# Side-chain preferences of a minibinder against RadC

The target is the DNA repair protein RadC from Thermodesulfobacteriota, or possibly one domain of it: MGGARGQDPGQPLKAHPGTGHRQRLREKFLDHGLGKFTDEEVLELLLTLATPRRDCKQQARALLKALGSLRGVLEAAPKLLGAVPGVGPKNILGLKLVPAVARRYLEDRLLTMGRLGDGPELADYLLFSMAPLTQEVFRVFLLDAQRRVRATEDLFSGTLDQAVVYPREVVARALAAGAAALICAHNHPGGESTPSAADRDITRQLYHACRGVSLELVDHLVVGREGIYSFAQTGELKAWAVERQSWNI

The starting design is a 63-residue minibinder: MSPLFIYEPDPNDPNAEAKALEAMKAYLKEKGGSEEDIKDLEANVDKYMLKHKGVYLFFFTIR

Folding the sequences together gives this model.
């Protein structure tokens, strides 16, 4: 095992002012996390991972100036990132990897957390993973009898004002997986979380179809840019429960 | 309007599926379905129907 060599106290050349800066950022993170970091320091640390032998402070500043915030940088399309001077393909990969890994982490947390409660975990995952999407996606969460999330699946996507959703396929997939309950979610690329008339009609049909086969529709969540609409929280699912006796069942 | 039809037969009825289809066809006509809708339903039953534990669900949109 080779010993570390310390720097000779009498070294004839002075270190450049930035020589220890990257090391100090790494140590700050490892010791204290990111809570004491500015957005610029977070980006600087991230960029350093792809270009470890160079000072990335100017690129971090340029990214923030161009894209407004840490969130703006991490959500930006690769084309916009590449337009920033000094930001090349390795940096773009590193920046885009962060939200991608975070999405996988949040999904894994849902799949391993046990009973899905009233906490923020589902809403956080939905806002993170669906609000930025440029196409409508219809996602289902398949739950067991103890309300554990066992699978997530994106069943439909489209470019139209409303997604083409086939309720038969939603119910069929849930039954094939042996689910006891399901949660549905879809996003509005235009940003508003208010459901359309078509969204409401499909949700009502799903509610009654699920009840018909002893599958519980727990909720349908509509994901906007900054918020979520819940059919359960607005009382619509409860209203449809009474309606069943006067429906074609 | 997106009609959903649920048929729960007598569990001992050997003709349950045939009766479910006829009931759905009658329902579709009542809701304004055309003869073309009826033909589509008959030709493509598996596209519009689910069976689960003896219960028949029919998903059909009249357009």
């Amino acid at each position: 095992m080779g010993g570390a060599r310390g720097q000779d106290p009498g070294q004839p050349l002075k270190a450049h002012p930035g020589t220890g800066h990257r090391q100090r950022l790494r140590e700050k993170f490892l010791d204290h996390g990111l809570g004491k970091f500015t957005d610029e320091e977070v980006l600087e640390l991230l960029l350093t991972l792809a270009t470890p032998r160079r000072d990335c402070k100017q690129q971090a500043r340029a990214l923030l100036k161009a894209l407004g915030s840490l969130r703006g940088v991490l959500e930006a399309a690769p084309k916009l990132l590449g337009a920033v001077p000094g930001v090349g393909p390795k940096n773009i990969l590193g920046l885009k990897l962060v939200p991608a890994v975070a999405r996988r982490y949040l999904e894994d947390r849902l799949l391993t957390m046990g009973r899905l409660g009233d906490g923020p975990e589902l809403a956080d995952y939905l806002l993170f993973s669906m609000a930025p999407l440029t196409q409508e996606v219809f996602r289902v969460f398949l739950l067991d009898a103890q309300r554990r999330v066992r699978a997530t699946e994106d069943l439909f996507s489209g470019t139209l004002d409303q997604a083409v959703v086939y309720p038969r396929e939603v119910v069929a997939r849930a039954l094939a997986a042996g689910a006891a309950a399901l949660i549905c979610a879809h996003n509005h690329p235009g940003g508003e979380s208010t459901p359309s008339a078509a969204d409401r009609d499909i949700t009502r049909q799903l509610y009654h179809a699920c009840r018909g086969v002893s599958l519980e529709l727990v909720d349908h969540l509509v994901v906007g840019r900054e918020g979520i609409y819940s059919f359960a929280q607005t009382g619509e699912l409860k209203a449809w429960a009474v309606e069943r006796q006067s429906w074609n069942i | 309007m997106s009609p959903l039809f649920i048929y729960e037969p007598d569990p001992n009825d050997p003709n349950a599926e045939a009766k479910a289809l006829e009931a759905m066809k009658a329902y579709l006509k009542e809701k304004g379905g055309s003869e073309e809708d009826i033909k589509d339903l008959e030709a493509n039953v598996d596209k519009y129907m689910l069976k689960h534990k003896g219960v028949y669900l029919f998903f059909f949109t009249i357009r």

The site comprises target helix residues between P167 and L175 and between D201 and V213, with the loop W247 to I249 alongside. Initially, the binder's first strand lies against target Q205, H208, A209 and I249, while its second and third strands cover a largely nonpolar surface including P167, V171, A172, L175, A209 and V213. Binder backbone groups form hydrogen bonds with target R168 and Q205.

All structures and effects on binding are computed, not measured. Each mutant is built on, and compared with, the best design so far, called the reference.

## 1. Position 52

Substituting H to F at position 52, in the binder's second strand, is predicted to weaken binding greatly. H52 rests against target L175 and V213, whereas the mutant cannot be placed reliably. Despite these nonpolar neighbours, the position may need histidine's smaller ring or its polar nitrogens.

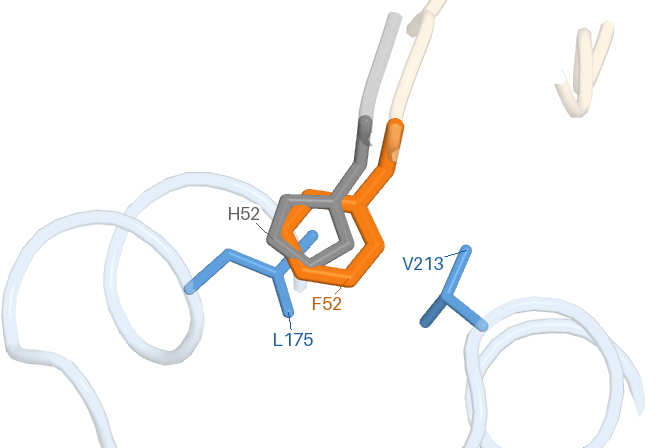
H to F at position 52 beside target L175 and V213, with the old side chain gray, the new one orange and target residues blue. Dashes in these pictures mark polar contacts in a single prediction; only those that persist from model to model count as bonds in the text.

## 2. Position 46

D to W at loop position 46 is predicted to weaken binding. The backbone of D46 hydrogen-bonds to target R168, and the mutant's docking is uncertain. Aspartate may support the loop's shape or complement the arginine's charge in a way tryptophan cannot.

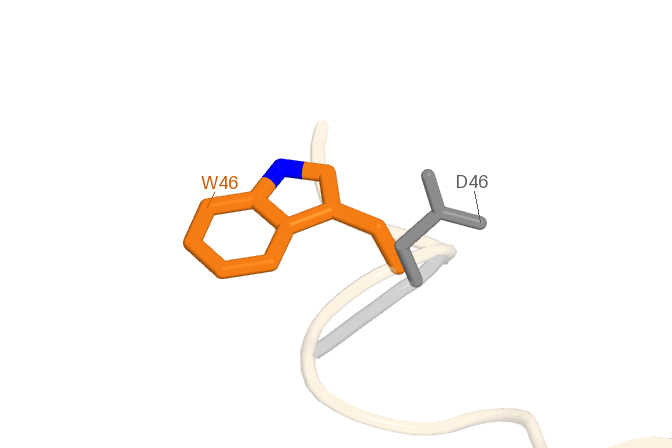
D to W at position 46, overlaid on the reference pose, with no target residue near enough to draw.

## 3. Position 8

Weaker binding is predicted for E to Q at position 8, in the first strand. E8 has no stable contact with the target, and Q8 only grazes target N248. The substitution removes a negative charge, but the contacts do not explain the loss.

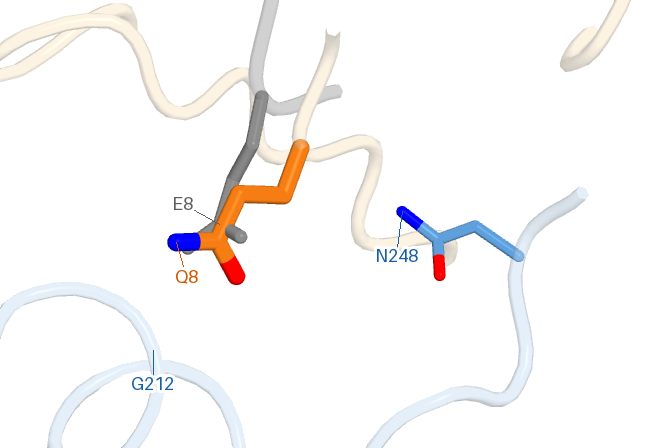
E to Q at position 8, with target G212 and N248.

## 4. Position 57

L to I at position 57, in the third strand, is predicted to weaken binding sharply. L57 lies against target A209 and V213, while the mutant has no dependable binding mode. Isoleucine is equally large but branches nearer the backbone, suggesting that shape matters here.

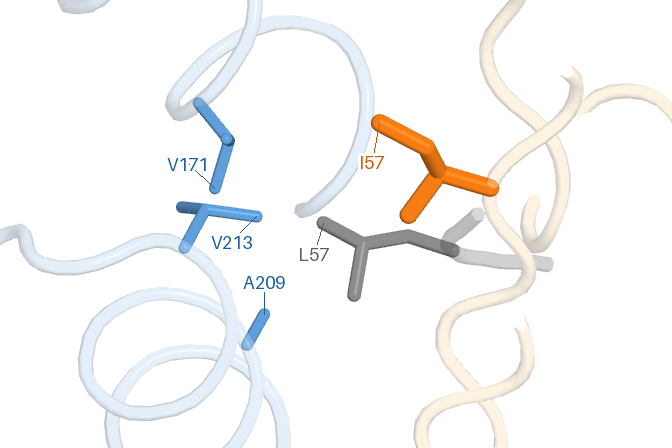
L to I at position 57, with target V171, A209 and V213.

## 5. Positions 46, 47, 48 and 59

This mutant combines D to G at position 46, K to R at 47, Y to W at 48 and F to Q at 59, and is predicted to bind far more weakly. In the reference, the backbones of loop residues 46 and 47 bond to target R168, which Y48 brushes. Third-strand F59 covers target P167, R168, V171 and A209. The mutant's placement is unresolved. Losing that hydrophobic ring is a plausible cause, although the loop changes may contribute.

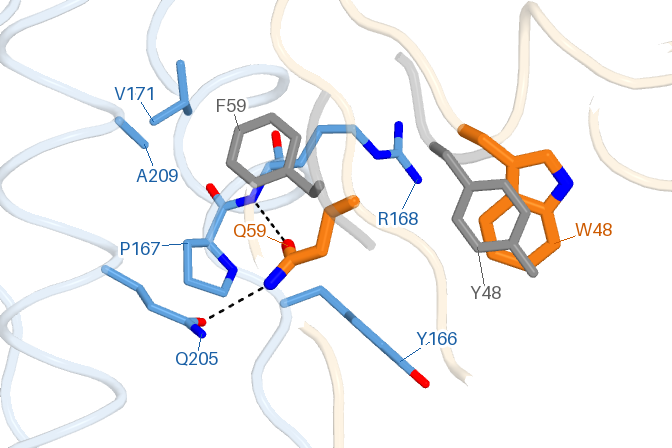
F to Q at position 59 and Y to W at 48, with target Y166, P167, R168, V171, Q205 and A209.

## 6. Position 3

P to T at position 3 is predicted to strengthen binding, and this mutant becomes the reference. P3 makes a backbone hydrogen bond to target Q205, which T3 only brushes, so the contacts do not account for the gain. Threonine may suit the first strand better than proline does.

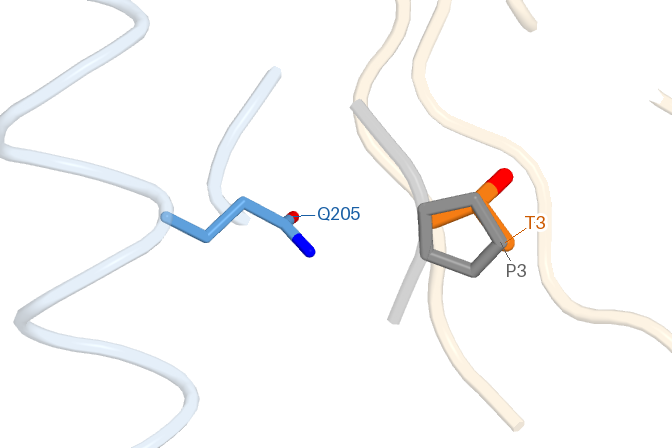
P to T at position 3, beside target Q205.

## 7. Position 27

Predicted binding is essentially unchanged by Y to W at position 27. Neither aromatic residue, on the binder's helix, engages the target consistently. The reference is retained.

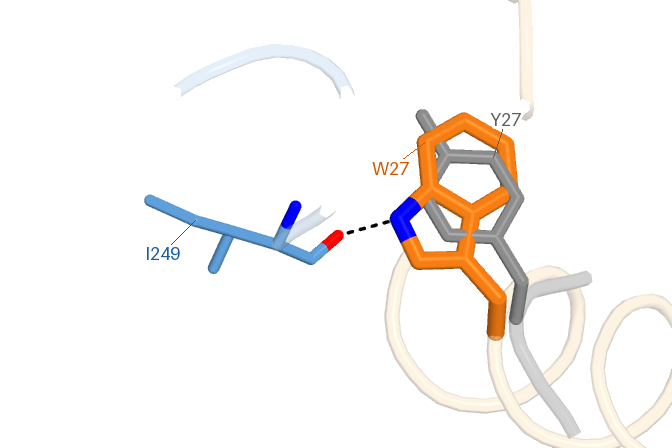
Y to W at position 27, with target I249.

## 8. Position 26

A to E at position 26, also in the helix, leaves predicted binding about the same. Neither side chain holds a target contact. Binder F5 and Y27 now meet target I249, without evident benefit, and the substitution is not kept.

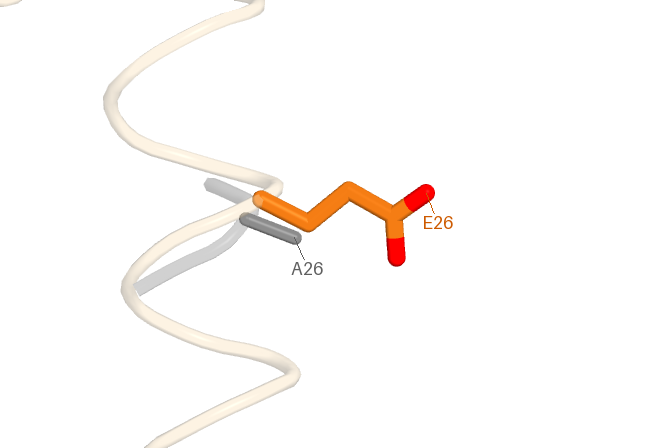
A to E at position 26, with no target residue near enough to draw.

## 9. Positions 4, 8, 50 and 57

Together, L to Y at position 4, E to A at 8, L to A at 50 and L to M at 57 are predicted to weaken binding severely. E8 has no lasting contact, but L4 meets target Q205, H208 and A209; L50 meets R168, V171 and A172; and L57 meets A209 and V213. No reliable complex emerges. Reshaping packing residues on every strand probably spoils the fit, though no substitution can be singled out.

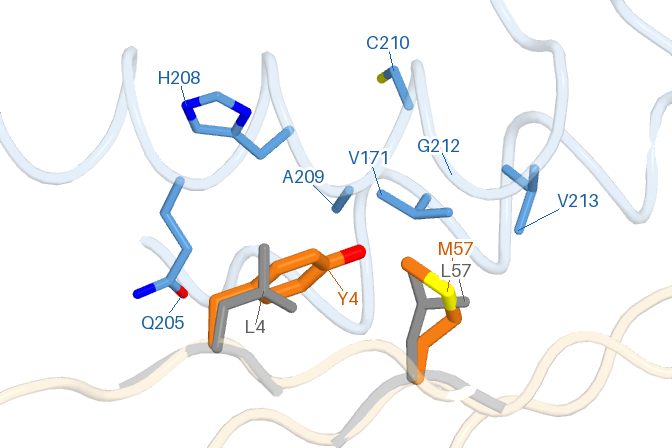
L to Y at position 4 and L to M at 57, overlaid on the reference pose, with target V171, Q205, H208, A209, C210, G212 and V213.

## 10. Position 50

A large loss of binding is predicted for L to E at position 50, in the second strand. Leucine sits against target R168, V171 and A172, whereas the mutant fails to dock convincingly. Glutamate could in principle pair with the arginine, but burying its charge against valine and alanine probably costs more.

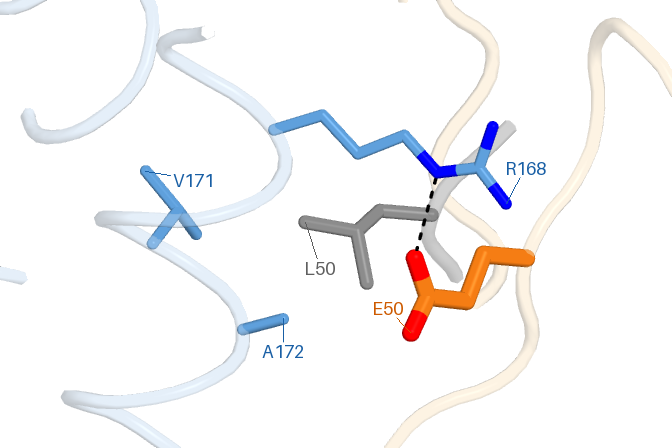
L to E at position 50, with target R168, V171 and A172.

## 11. Position 57

L to F at position 57 is predicted to weaken binding drastically. Leucine's fit against target A209 and V213 gives way to an ill-defined complex. Taken with the isoleucine mutant, this suggests that hydrophobicity is insufficient without leucine's shape.

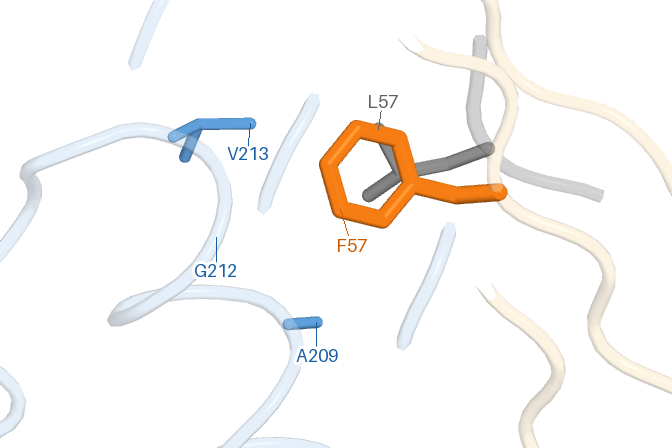
L to F at position 57, with target A209, G212 and V213.

## 12. Positions 2, 27, 50 and 60

Combining S to P at position 2, Y to W at 27, L to V at 50 and F to W at 60 is predicted to strengthen binding. All four pass into the new reference.

Where S2 only skims target Q205, P2 nestles against D201, I202 and Q205. W27 gains a hydrogen bond to target N248. The smaller V50 keeps target R168 and A172 but gives up V171, against which binder F59 now packs. W60, in the third strand, lightly touches target V164 and Q205, where F60 had no steady partner. Better packing may explain the gain, but credit cannot be divided, and W27 alone was neutral earlier.

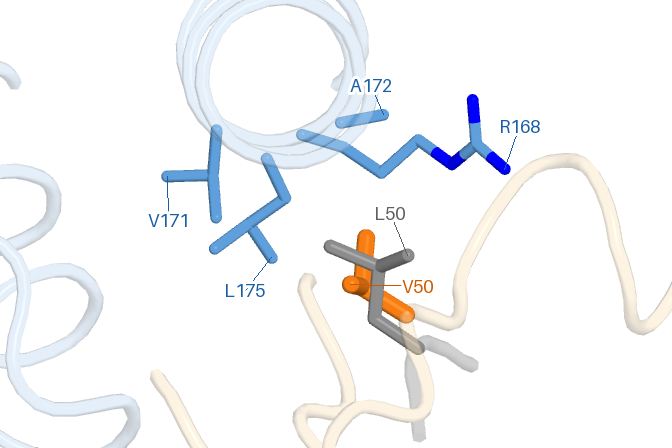
L to V at position 50, with target R168, V171, A172 and L175.

## 13. Positions 5, 6, 46 and 59

Much weaker binding is predicted when F to P at position 5, I to L at 6, D to Q at 46 and F to L at 59 are combined. In the reference, F5 and I6 lean on target W247, D46 bonds to R168, and F59 spans P167, R168, V171, Q205 and A209. The mutant's orientation is uncertain. Proline may disrupt the first strand and leucine may underfill the space at 59, but these effects are not separated.

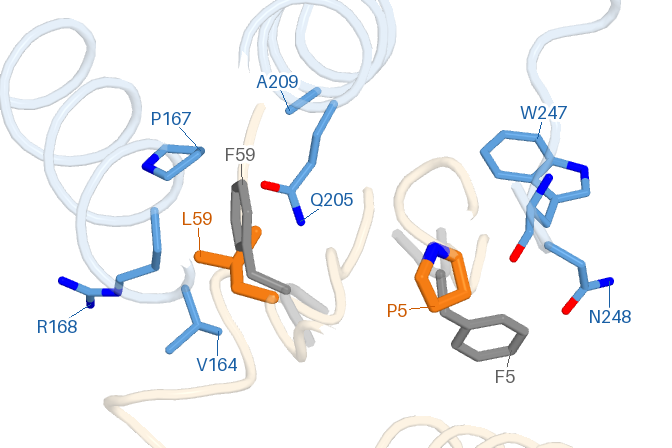
F to L at position 59 and F to P at 5, overlaid on the reference pose, with target V164, P167, R168, Q205, A209, W247 and N248.

## 14. Position 9

P to G at loop position 9 is predicted to strengthen binding and is carried forward. Neither residue contacts the target steadily, and the mutant loses both the packing of binder L4 on target I249 and the W27 hydrogen bond to target N248. The contacts thus offer no explanation; a more flexible loop might let the first strand settle.

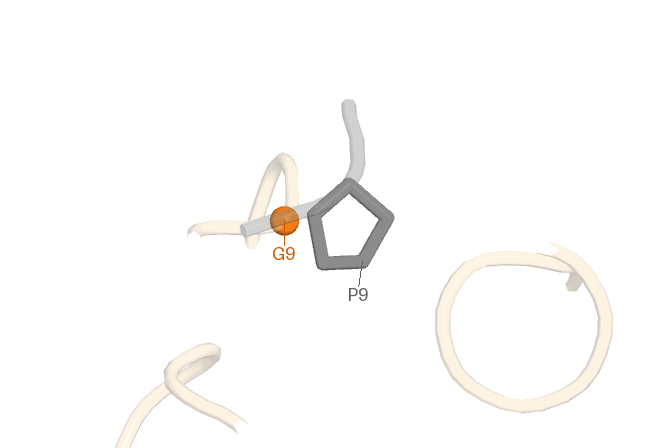
P to G at position 9, with no target residue near enough to draw.

## 15. Positions 3, 15, 31 and 60

T to L at position 3, N to D at 15, K to Q at 31 and W to F at 60 are jointly predicted to weaken binding. By now T3 has a backbone hydrogen bond to target Q205, which L3 preserves. Loop position 15 and helix position 31 remain without stable contacts, and either ring at 60 grazes Q205. Binder P2 loses its packing on Q205, which may contribute, but the responsible substitution is unknown.

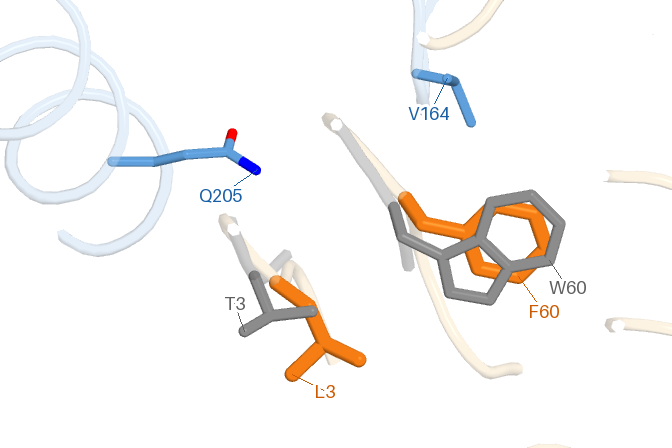
T to L at position 3 and W to F at 60, with target V164 and Q205.

## The final design and the target's preferences

The best design is mutant 14, which carries P2, T3, G9, W27, V50 and W60. It has a confidently modelled interface and is predicted to bind far more strongly than the start.

Its sequence is: MPTLFIYEGDPNDPNAEAKALEAMKAWLKEKGGSEEDIKDLEANVDKYMVKHKGVYLFFWTIR

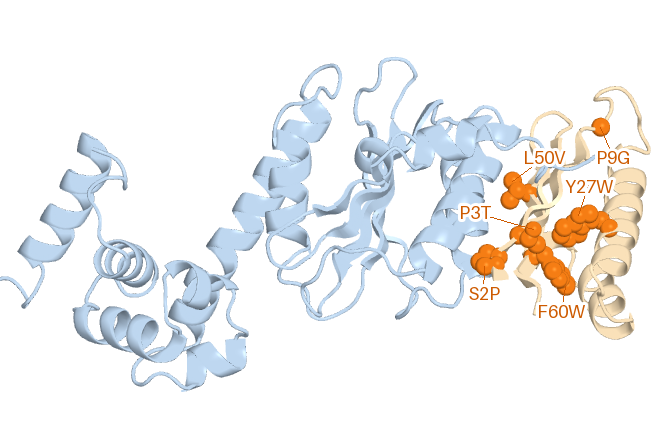
The final complex, with the target pale blue, the binder pale orange and side chains that differ from the start as orange spheres.

The predictions favor closely fitted strand side chains over the target's helices: leucine at binder position 57 against A209 and V213, histidine at 52 against L175 and V213, and leucine or valine at 50 against R168 and A172. F59 and L4 also carry the interface, although they were altered only in combination.

Around this core, the favored design bonds to target R168 through the backbones of D46 and M49, meets Q205 with P2 and T3, and reaches N248 with F5 and I6. Threonine at 3 and glycine at 9 are each preferred to proline. The predictions argue against glutamate at 50, phenylalanine at 52, isoleucine or phenylalanine at 57, tryptophan at 46 and glutamine at 8.